# Side-chain swaps in a nanobody against FliW

The target is flagellar assembly factor FliW: MNTTFQLPEGLLGFEDIQELTLTPVDVPFDATFYELQSSEVGIGFIAVDPFKIESSYKVALDEDTLEKLEVEASEDVIVLSLVTLKKSLDTSTTNLKAPLIFNLRTKKAIQWVHTSTDFSVKHPLKGDA

The starting nanobody, numbered sequentially rather than by an antibody scheme: DVQLVESGGGLVNPGGSLRLSCAASGRTISRRPMGWFRQAPGKEREFVVAIRWGGKTTDAVSLEGRFTISRDNAKNTVYLQINSLRPEDTAVYYCASLRDFTLARLDGLGGYDYWGQGTLVTVSS

Here is the predicted structure of the unmutated complex.
Amino acid sequence: MNTTFQLPEGLLGFEDIQELTLTPVDVPFDATFYELQSSEVGIGFIAVDPFKIESSYKVALDEDTLEKLEVEASEDVIVLSLVTLKKSLDTSTTNLKAPLIFNLRTKKAIQWVHTSTDFSVKHPLKGDA
Amino acid sequence: DVQLVESGGGLVNPGGSLRLSCAASGRTISRRPMGWFRQAPGKEREFVVAIRWGGKTTDAVSLEGRFTISRDNAKNTVYLQINSLRPEDTAVYYCASLRDFTLARLDGLGGYDYWGQGTLVTVSS
Repeated sequence: MNTTFQLPEGLLGFEDIQELTLTPVDVPFDATFYELQSSEVGIGFIAVDPFKIESSYKVALDEDTLEKLEVEASEDVIVLSLVTLKKSLDTSTTNLKAPLIFNLRTKKAIQWVHTSTDFSVKHPLKGDA
Repeated sequence: DVQLVESGGGLVNPGGSLRLSCAASGRTISRRPMGWFRQAPGKEREFVVAIRWGGKTTDAVSLEGRFTISRDNAKNTVYLQINSLRPEDTAVYYCASLRDFTLARLDGLGGYDYWGQGTLVTVSS
């Protein structure tokens, strides 16, 4: 159901957000969506499972991130990417460059940034040609 | 970074079993997602089975559980156990790896960074 995570380093552009509550959202789309809500700041976001959006997507976690999140197993971790909503989900985009990494066991999270240029900040939710 | 060498392929009878090995060198694979893929003549390479860096495995549903991946960290080696072999299992089998602590969709070709040269399995008809 609802799970609250601590983000001691905040989000890019929203560094005052230090907690987020995740709620699954039923959306008629071939991907899993979540609402991310900060009750302390009163701001919400929509996020999506990026592995459902781009099949080649990957996140190679560094030792510092594993240590900060206290990750012990890959099964404890989920990855979500923030969505920029447009007029429809089909034309909306998601930030694959800076996903959020959540540890379900420790309830800690961090926004992680790819060092490569392989992934876009404005990746279409439905971009297949 | 890592070099992967598959072995154990050969000619086998239908209904038999075979274990393939993927020996890794250059890097330790204990913290890496690993996968097995195969390519039959004239077909595209397809997913067989994978293991996450936490040890959980996933396999292609169409293969009906006949294929099992395992890892021996002491030998830096990943195995593919193939049971109830069928003529349609004839293919070159490839081992593939990601980097340490990678979260990825393991059932697709696009994520894997490192590949072996393959080992041929032929099931007589």

All structures and binding outcomes here are computed predictions, not assay measurements.

## 1. L103F and R105H

In the nanobody's CDR3, L103 nestles among target L61, S74, V77 and V79 and makes a backbone-to-backbone hydrogen bond with V59. Binder R105 rests against target S55.

The double mutant is predicted to bind worse, so the starting design remains the current lead. F103 keeps the leucine's contacts and adds target F51, while H105 leaves S55 to hydrogen-bond with the F51 backbone. These contacts don't explain the decline, and either swap could be responsible.

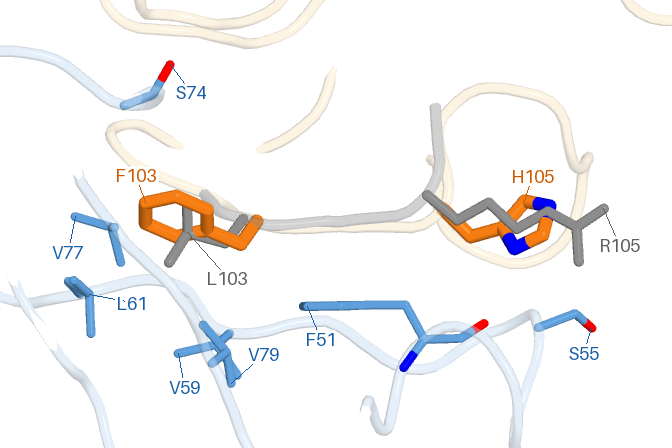
L103F and R105H near target F51, S55, L61 and V77, with old side chains gray, new ones orange and target residues blue. Dashes in these pictures mark polar contacts in a single prediction; a bond that most other predictions lack is treated as absent in the text.

## 2. K56Y and L103W

K56, in CDR2, lies against target E75 and hydrogen-bonds to it through its own backbone. L103 occupies the largely hydrophobic patch around target L61 and V77.

The modelled interaction is essentially unchanged, and neither swap is kept. Y56 preserves the lysine's contacts. W103 trades target V79 for V71 and adds a hydrogen bond to the S74 backbone. Either both swaps are nearly neutral here or their effects cancel.

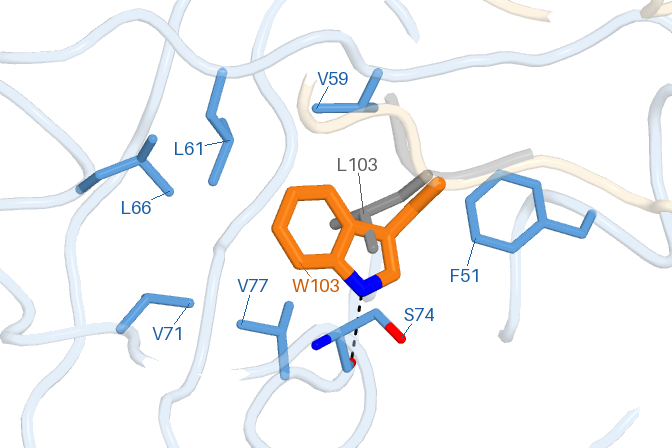
L103W among target V59, L61, V71, S74 and V77.

## 3. L103W, G110E and G111A

The same leucine, beside target L61 and V77, now changes along with two CDR3 glycines. G110 only grazes target S56, and the G111 backbone hydrogen-bonds to target K58.

This mutant outperforms the start in silico and becomes the current lead. W103 contacts target F51, L61, L66, V71, S74 and V77, and hydrogen-bonds to the V59 and S74 backbones. E110 lies along target S55 and S56 and hydrogen-bonds to S55, despite the nearby negative charge of target E54. A111 keeps the K58 bond. In CDR2, R52 picks up target S74 and W53 picks up E72.

Tryptophan plausibly suits this patch because it combines a broad nonpolar face with a hydrogen-bond donor. It brings no net gain alongside K56Y, though, so the glycine swaps may matter as much.

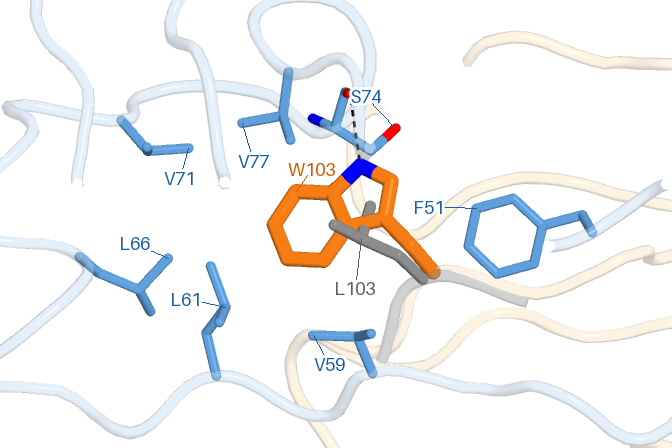
L103W with target F51, L61, L66, V71, S74 and V77.

## 4. R52Y and D113Y

Binder R52 touches S74 in a helical stretch of the target, while D113 in CDR3 forms a salt bridge with target K58.

With tyrosine at both positions, the modelled interaction gets much weaker, and the pair is dropped. The new rings still touch S74 and K58, but the salt bridge is gone, and binder W53 loses target V71, E72 and A73. Lost charge pairing and a disturbed CDR2 are both plausible causes.

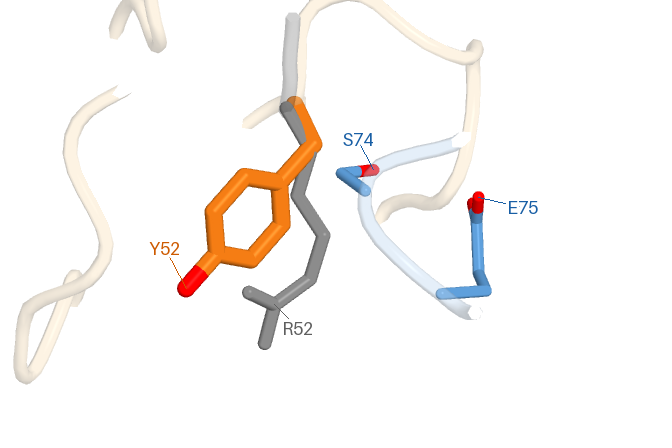
R52Y beside target S74 and E75.

## 5. G54P, L98N and F101L

G54 in CDR2 skims target A73, S74 and E75, and L98 in CDR3 hardly reaches target K58. Binder F101 leans on target L66 and pairs its backbone with that of L61.

Predicted binding is far worse, so the current lead stands. P54 meets E75, N98 stays marginal, and L101 keeps the phenylalanine's partners. Binder R105 gains target F51 and E110 no longer sits close to target E54, but W53 loses target S74 and W103 loses V71. A rigid proline or a smaller residue at 101 may unsettle the neighbouring tryptophans.

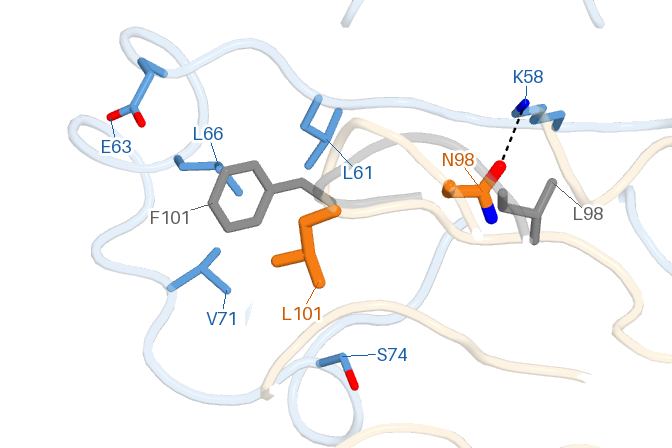
F101L and L98N with target K58, L61 and L66.

## 6. F101Y, W103A and E110S

All three positions are in CDR3. F101 contacts target L61 and L66, W103 spans the hydrophobic patch, and E110 hydrogen-bonds to target S55.

The mutant underperforms badly in silico and is set aside. A103 retains only the backbone bond to target V59, S110 scarcely reaches S55 and S56, and Y101 leaves its old partners for target S74. Binder R105 gains target F51. Emptying the hydrophobic patch is a likely cost, although the three effects can't be separated.

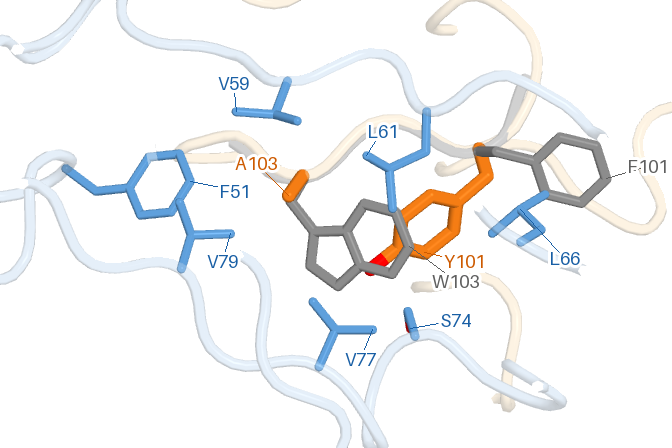
W103A and F101Y near target V59, L61, L66, S74 and V77.

## 7. G54Y

Binder G54, with no side chain, makes only glancing contact with target A73, S74 and E75.

Tyrosine here weakens the modelled interaction and is not kept. It settles against target E72 and A73 and hydrogen-bonds to the E72 backbone. Meanwhile binder R52, W53 and W103 lose target S74, E72 and L66, respectively. The bulky ring seems to make its contacts at the expense of existing ones.

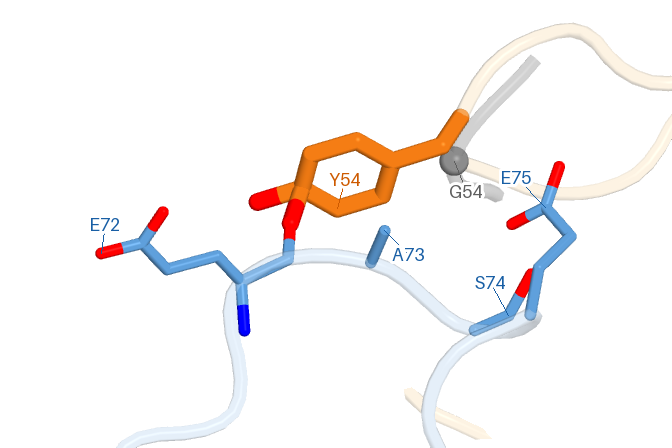
G54Y next to target E72, A73, S74 and E75.

## 8. R52T and F101Y

Binder R52 rests on target S74. F101 lies against target L66, with its backbone bonded to L61.

Together the swaps are predicted to bind better, and both pass into the current lead. T52 hydrogen-bonds to target S74 and E75. Y101 keeps the phenylalanine's contacts this time, while W103 gives up L66. A short hydroxyl side chain may fit this polar spot better than a long arginine, but the tyrosine could also contribute.

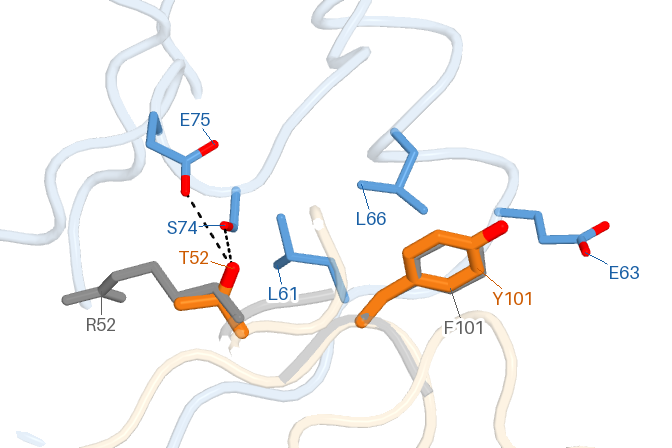
F101Y and R52T with target L61, L66, S74 and E75.

## 9. T102D, W103M and A104M

These are consecutive CDR3 residues. T102 touches target A60, W103 fills the patch around target L61 and V77, and A104 sits against target K58.

In silico, the mutant underperforms by a wide margin and is discarded. No reliable binding arrangement emerges, so there are no new contacts to interpret. Losing the large ring while adding a charge next door could be costly, but that is conjecture.

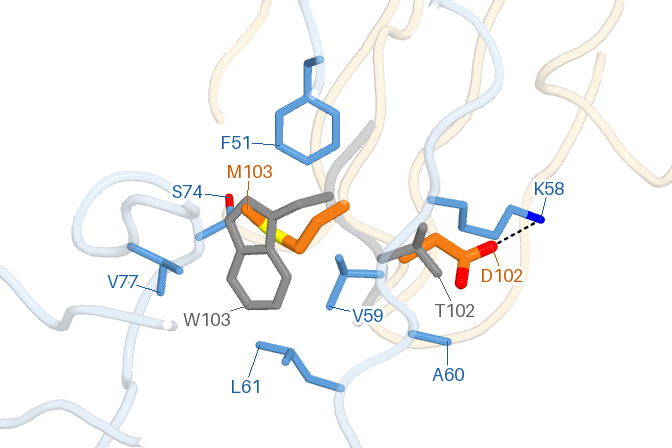
W103M and T102D with target V59, A60, L61 and V77.

## 10. W53N and D113W

W53 in CDR2 covers the target from V71 through S74, and binder D113 pairs with the positive charge of target K58.

The modelled interaction becomes far weaker, leaving the current lead in place. N53 only brushes S74. W113 lies against K58 but cannot form a salt bridge, and binder A111 loses its backbone bond to that lysine. Two separate parts of the interface suffer, and either could account for much of the drop.

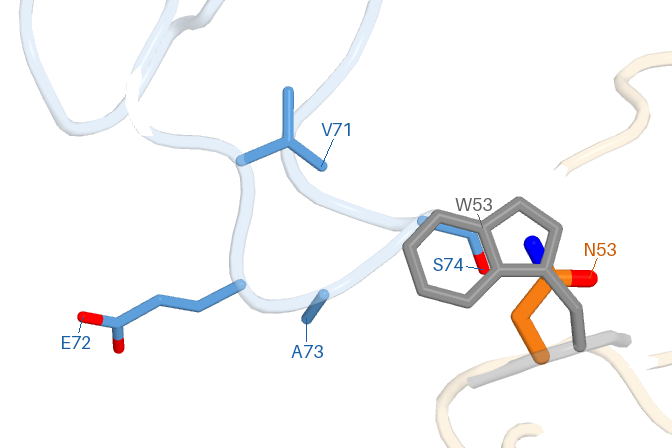
W53N beside target V71, E72, A73 and S74.

## 11. D100E

D100 in CDR3 is at the fringe of the interface, just within reach of target A60.

Predicted binding holds about level, and the aspartate stays. E100 is equally peripheral. Lengthening a side chain without changing its charge probably matters little where there is so little contact.

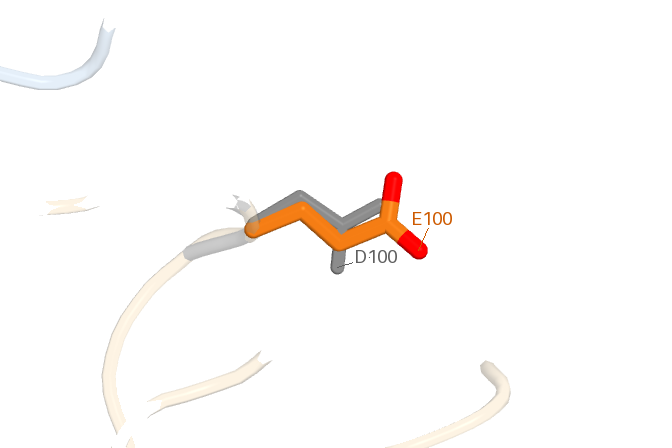
D100E, with no target residue close enough to be drawn.

## 12. W103V and A104N

Binder W103 contacts target F51, L61, V71, S74 and V77 and hydrogen-bonds to the V59 and S74 backbones. Its neighbour A104 touches target K58.

This pair underperforms the current lead in silico and is dropped. V103 keeps the V59 bond and touches F51, V77 and V79, but misses L61, V71 and S74. N104 still meets K58, binder A111 gains target S56, and T102 loses target A60. Valine may be too short to span the patch, though the asparagine may share the blame.

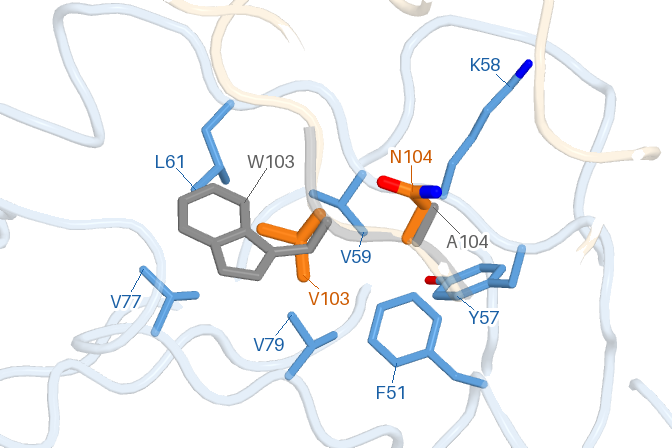
W103V and A104N among target F51, K58, V59, V77 and V79.

## 13. Y101I

Binder Y101 sits against target L66 and shares a backbone hydrogen bond with L61.

The isoleucine mutant is predicted to bind worse, so tyrosine stays. I101 keeps both partners, and binder R31 even gains a salt bridge with target E63. The contacts don't explain the loss, though a flat ring may fit here better than a branched aliphatic side chain.

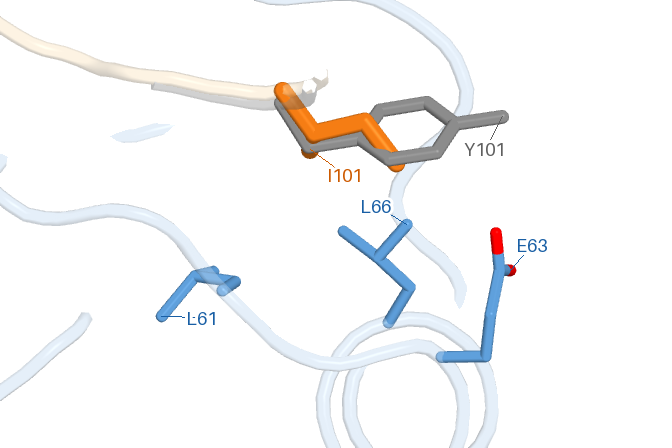
Y101I near target L61, E63 and L66.

## 14. T52N, Y101D and W103L

Binder T52 hydrogen-bonds to target S74 and E75, Y101 leans on target L66, and W103 stretches across the hydrophobic patch to target S74.

A much weaker modelled interaction results, and none of the swaps is kept. N52 holds S74 but loses E75. D101 keeps the tyrosine's contacts, placing a charge against nonpolar L66. L103 retains target V59, L61 and V77 but loses F51, V71 and S74, while binder T102 gains target K58. Reduced hydrophobic coverage is a reasonable explanation, with no single swap isolated.

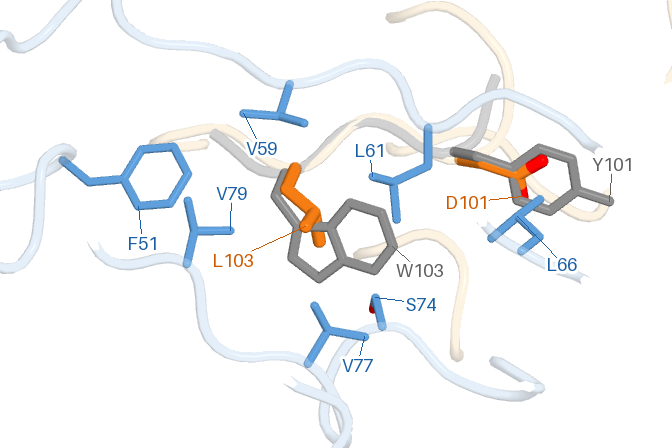
W103L and Y101D with target F51, L61, L66, S74 and V77.

## 15. G54D

In the current lead, binder G54 makes just a faint contact with target S74.

The modelled interaction gets stronger, and this mutant takes over as the current lead. D54 tucks against target A73 and S74, hydrogen-bonding to both the backbone and side chain of S74. Binder K56 gains a salt bridge with target E75, and T52 gives up its S74 bond. Target F51 now touches R105 instead of W103. The short carboxylate appears well placed to accept hydrogen bonds at this helical turn.

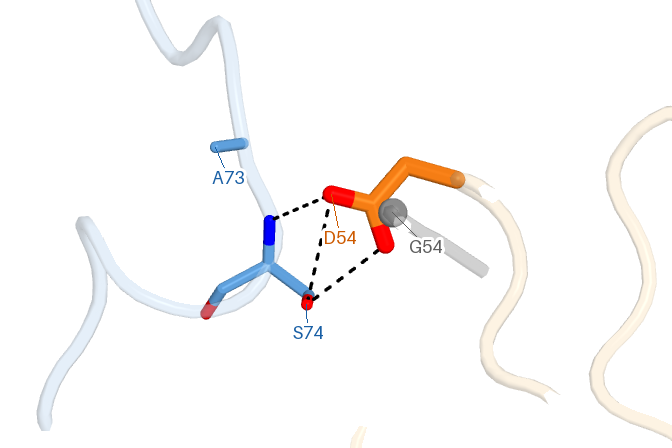
G54D against target A73 and S74.

## 16. L98D and A111M

Both CDR3 residues are near target K58. L98 grazes it, and A111 hydrogen-bonds to it through the backbone.

The mutant is predicted to bind far worse and is not carried forward. Its placement on FliW is too uncertain for contacts to be read. Methionine might crowd a position previously held by glycine or alanine, or the new charge at 98 might distort the loop.

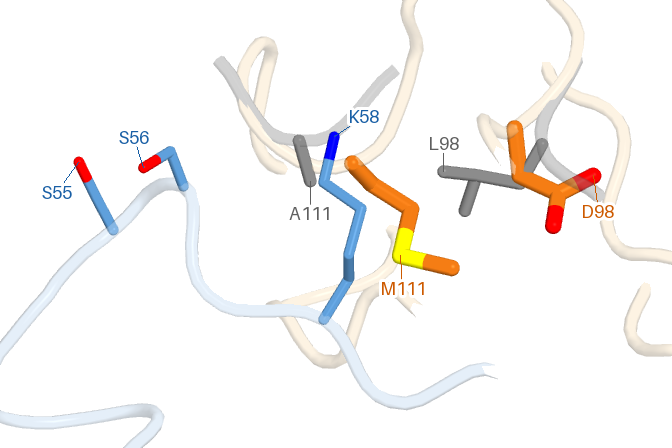
A111M and L98D, laid onto the earlier design's pose, near target S55, S56 and K58.

## 17. D54Q

Binder D54 touches target A73 and S74 and hydrogen-bonds to the serine's backbone and hydroxyl.

Glutamine underperforms in silico, so aspartate is retained. Q54 still touches A73 but leaves S74 to bond with the backbone of target E72, as tyrosine does at this position. That suggests S74 is the more useful partner, although aspartate's length and charge can't be told apart as causes.

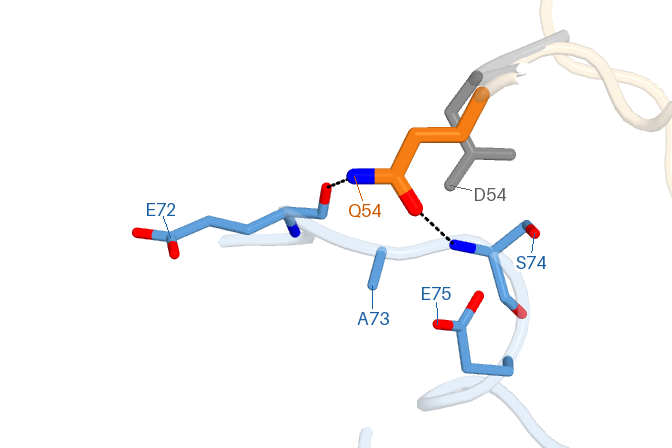
D54Q beside target E72, A73, S74 and E75.

## What the predictions favor against FliW

The best design carries R52T, G54D, F101Y, L103W, G110E and G111A, and is predicted to bind far better than the start, with a confidently modelled interface.

Its sequence is: DVQLVESGGGLVNPGGSLRLSCAASGRTISRRPMGWFRQAPGKEREFVVAITWDGKTTDAVSLEGRFTISRDNAKNTVYLQINSLRPEDTAVYYCASLRDYTWARLDGLEAYDYWGQGTLVTVSS

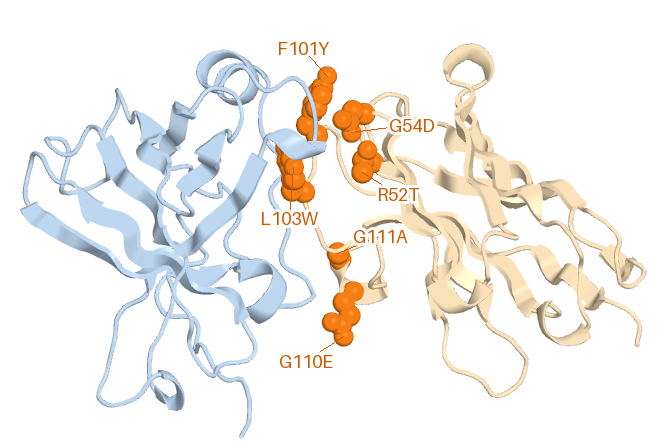
The whole final complex, with the target pale blue, the binder pale orange and side chains that differ from the start as orange spheres.

The predictions favor a CDR3 that pairs its backbone with target V59 and L61 and covers the adjoining hydrophobic surface with aromatic rings. Tyrosine at binder 101, against target L66, outperforms isoleucine in a direct comparison. Tryptophan at 103 reaches target L61, V71, S74 and V77. Every mutant that shrinks it does worse, though always with other swaps present.

In CDR2, the favored arrangement is a broad W53 over target V71, A73 and S74, flanked by short polar residues. Aspartate at 54, bonding to target S74, has the clearest support, while threonine at 52 is supported only together with Y101. Around the edges, the best design pairs binder K56 with target E75 and binder D113 with target K58. It also bonds E110 to target S55 and keeps position 111 small.

The predictions argue against long or bulky side chains at binder 54 and against losing the ring at 101. Less directly, they disfavor smaller residues at 53 or 103 and aromatics in place of the charge at 113. A new contact is not enough on its own, since several mutants add one and are still predicted to bind worse.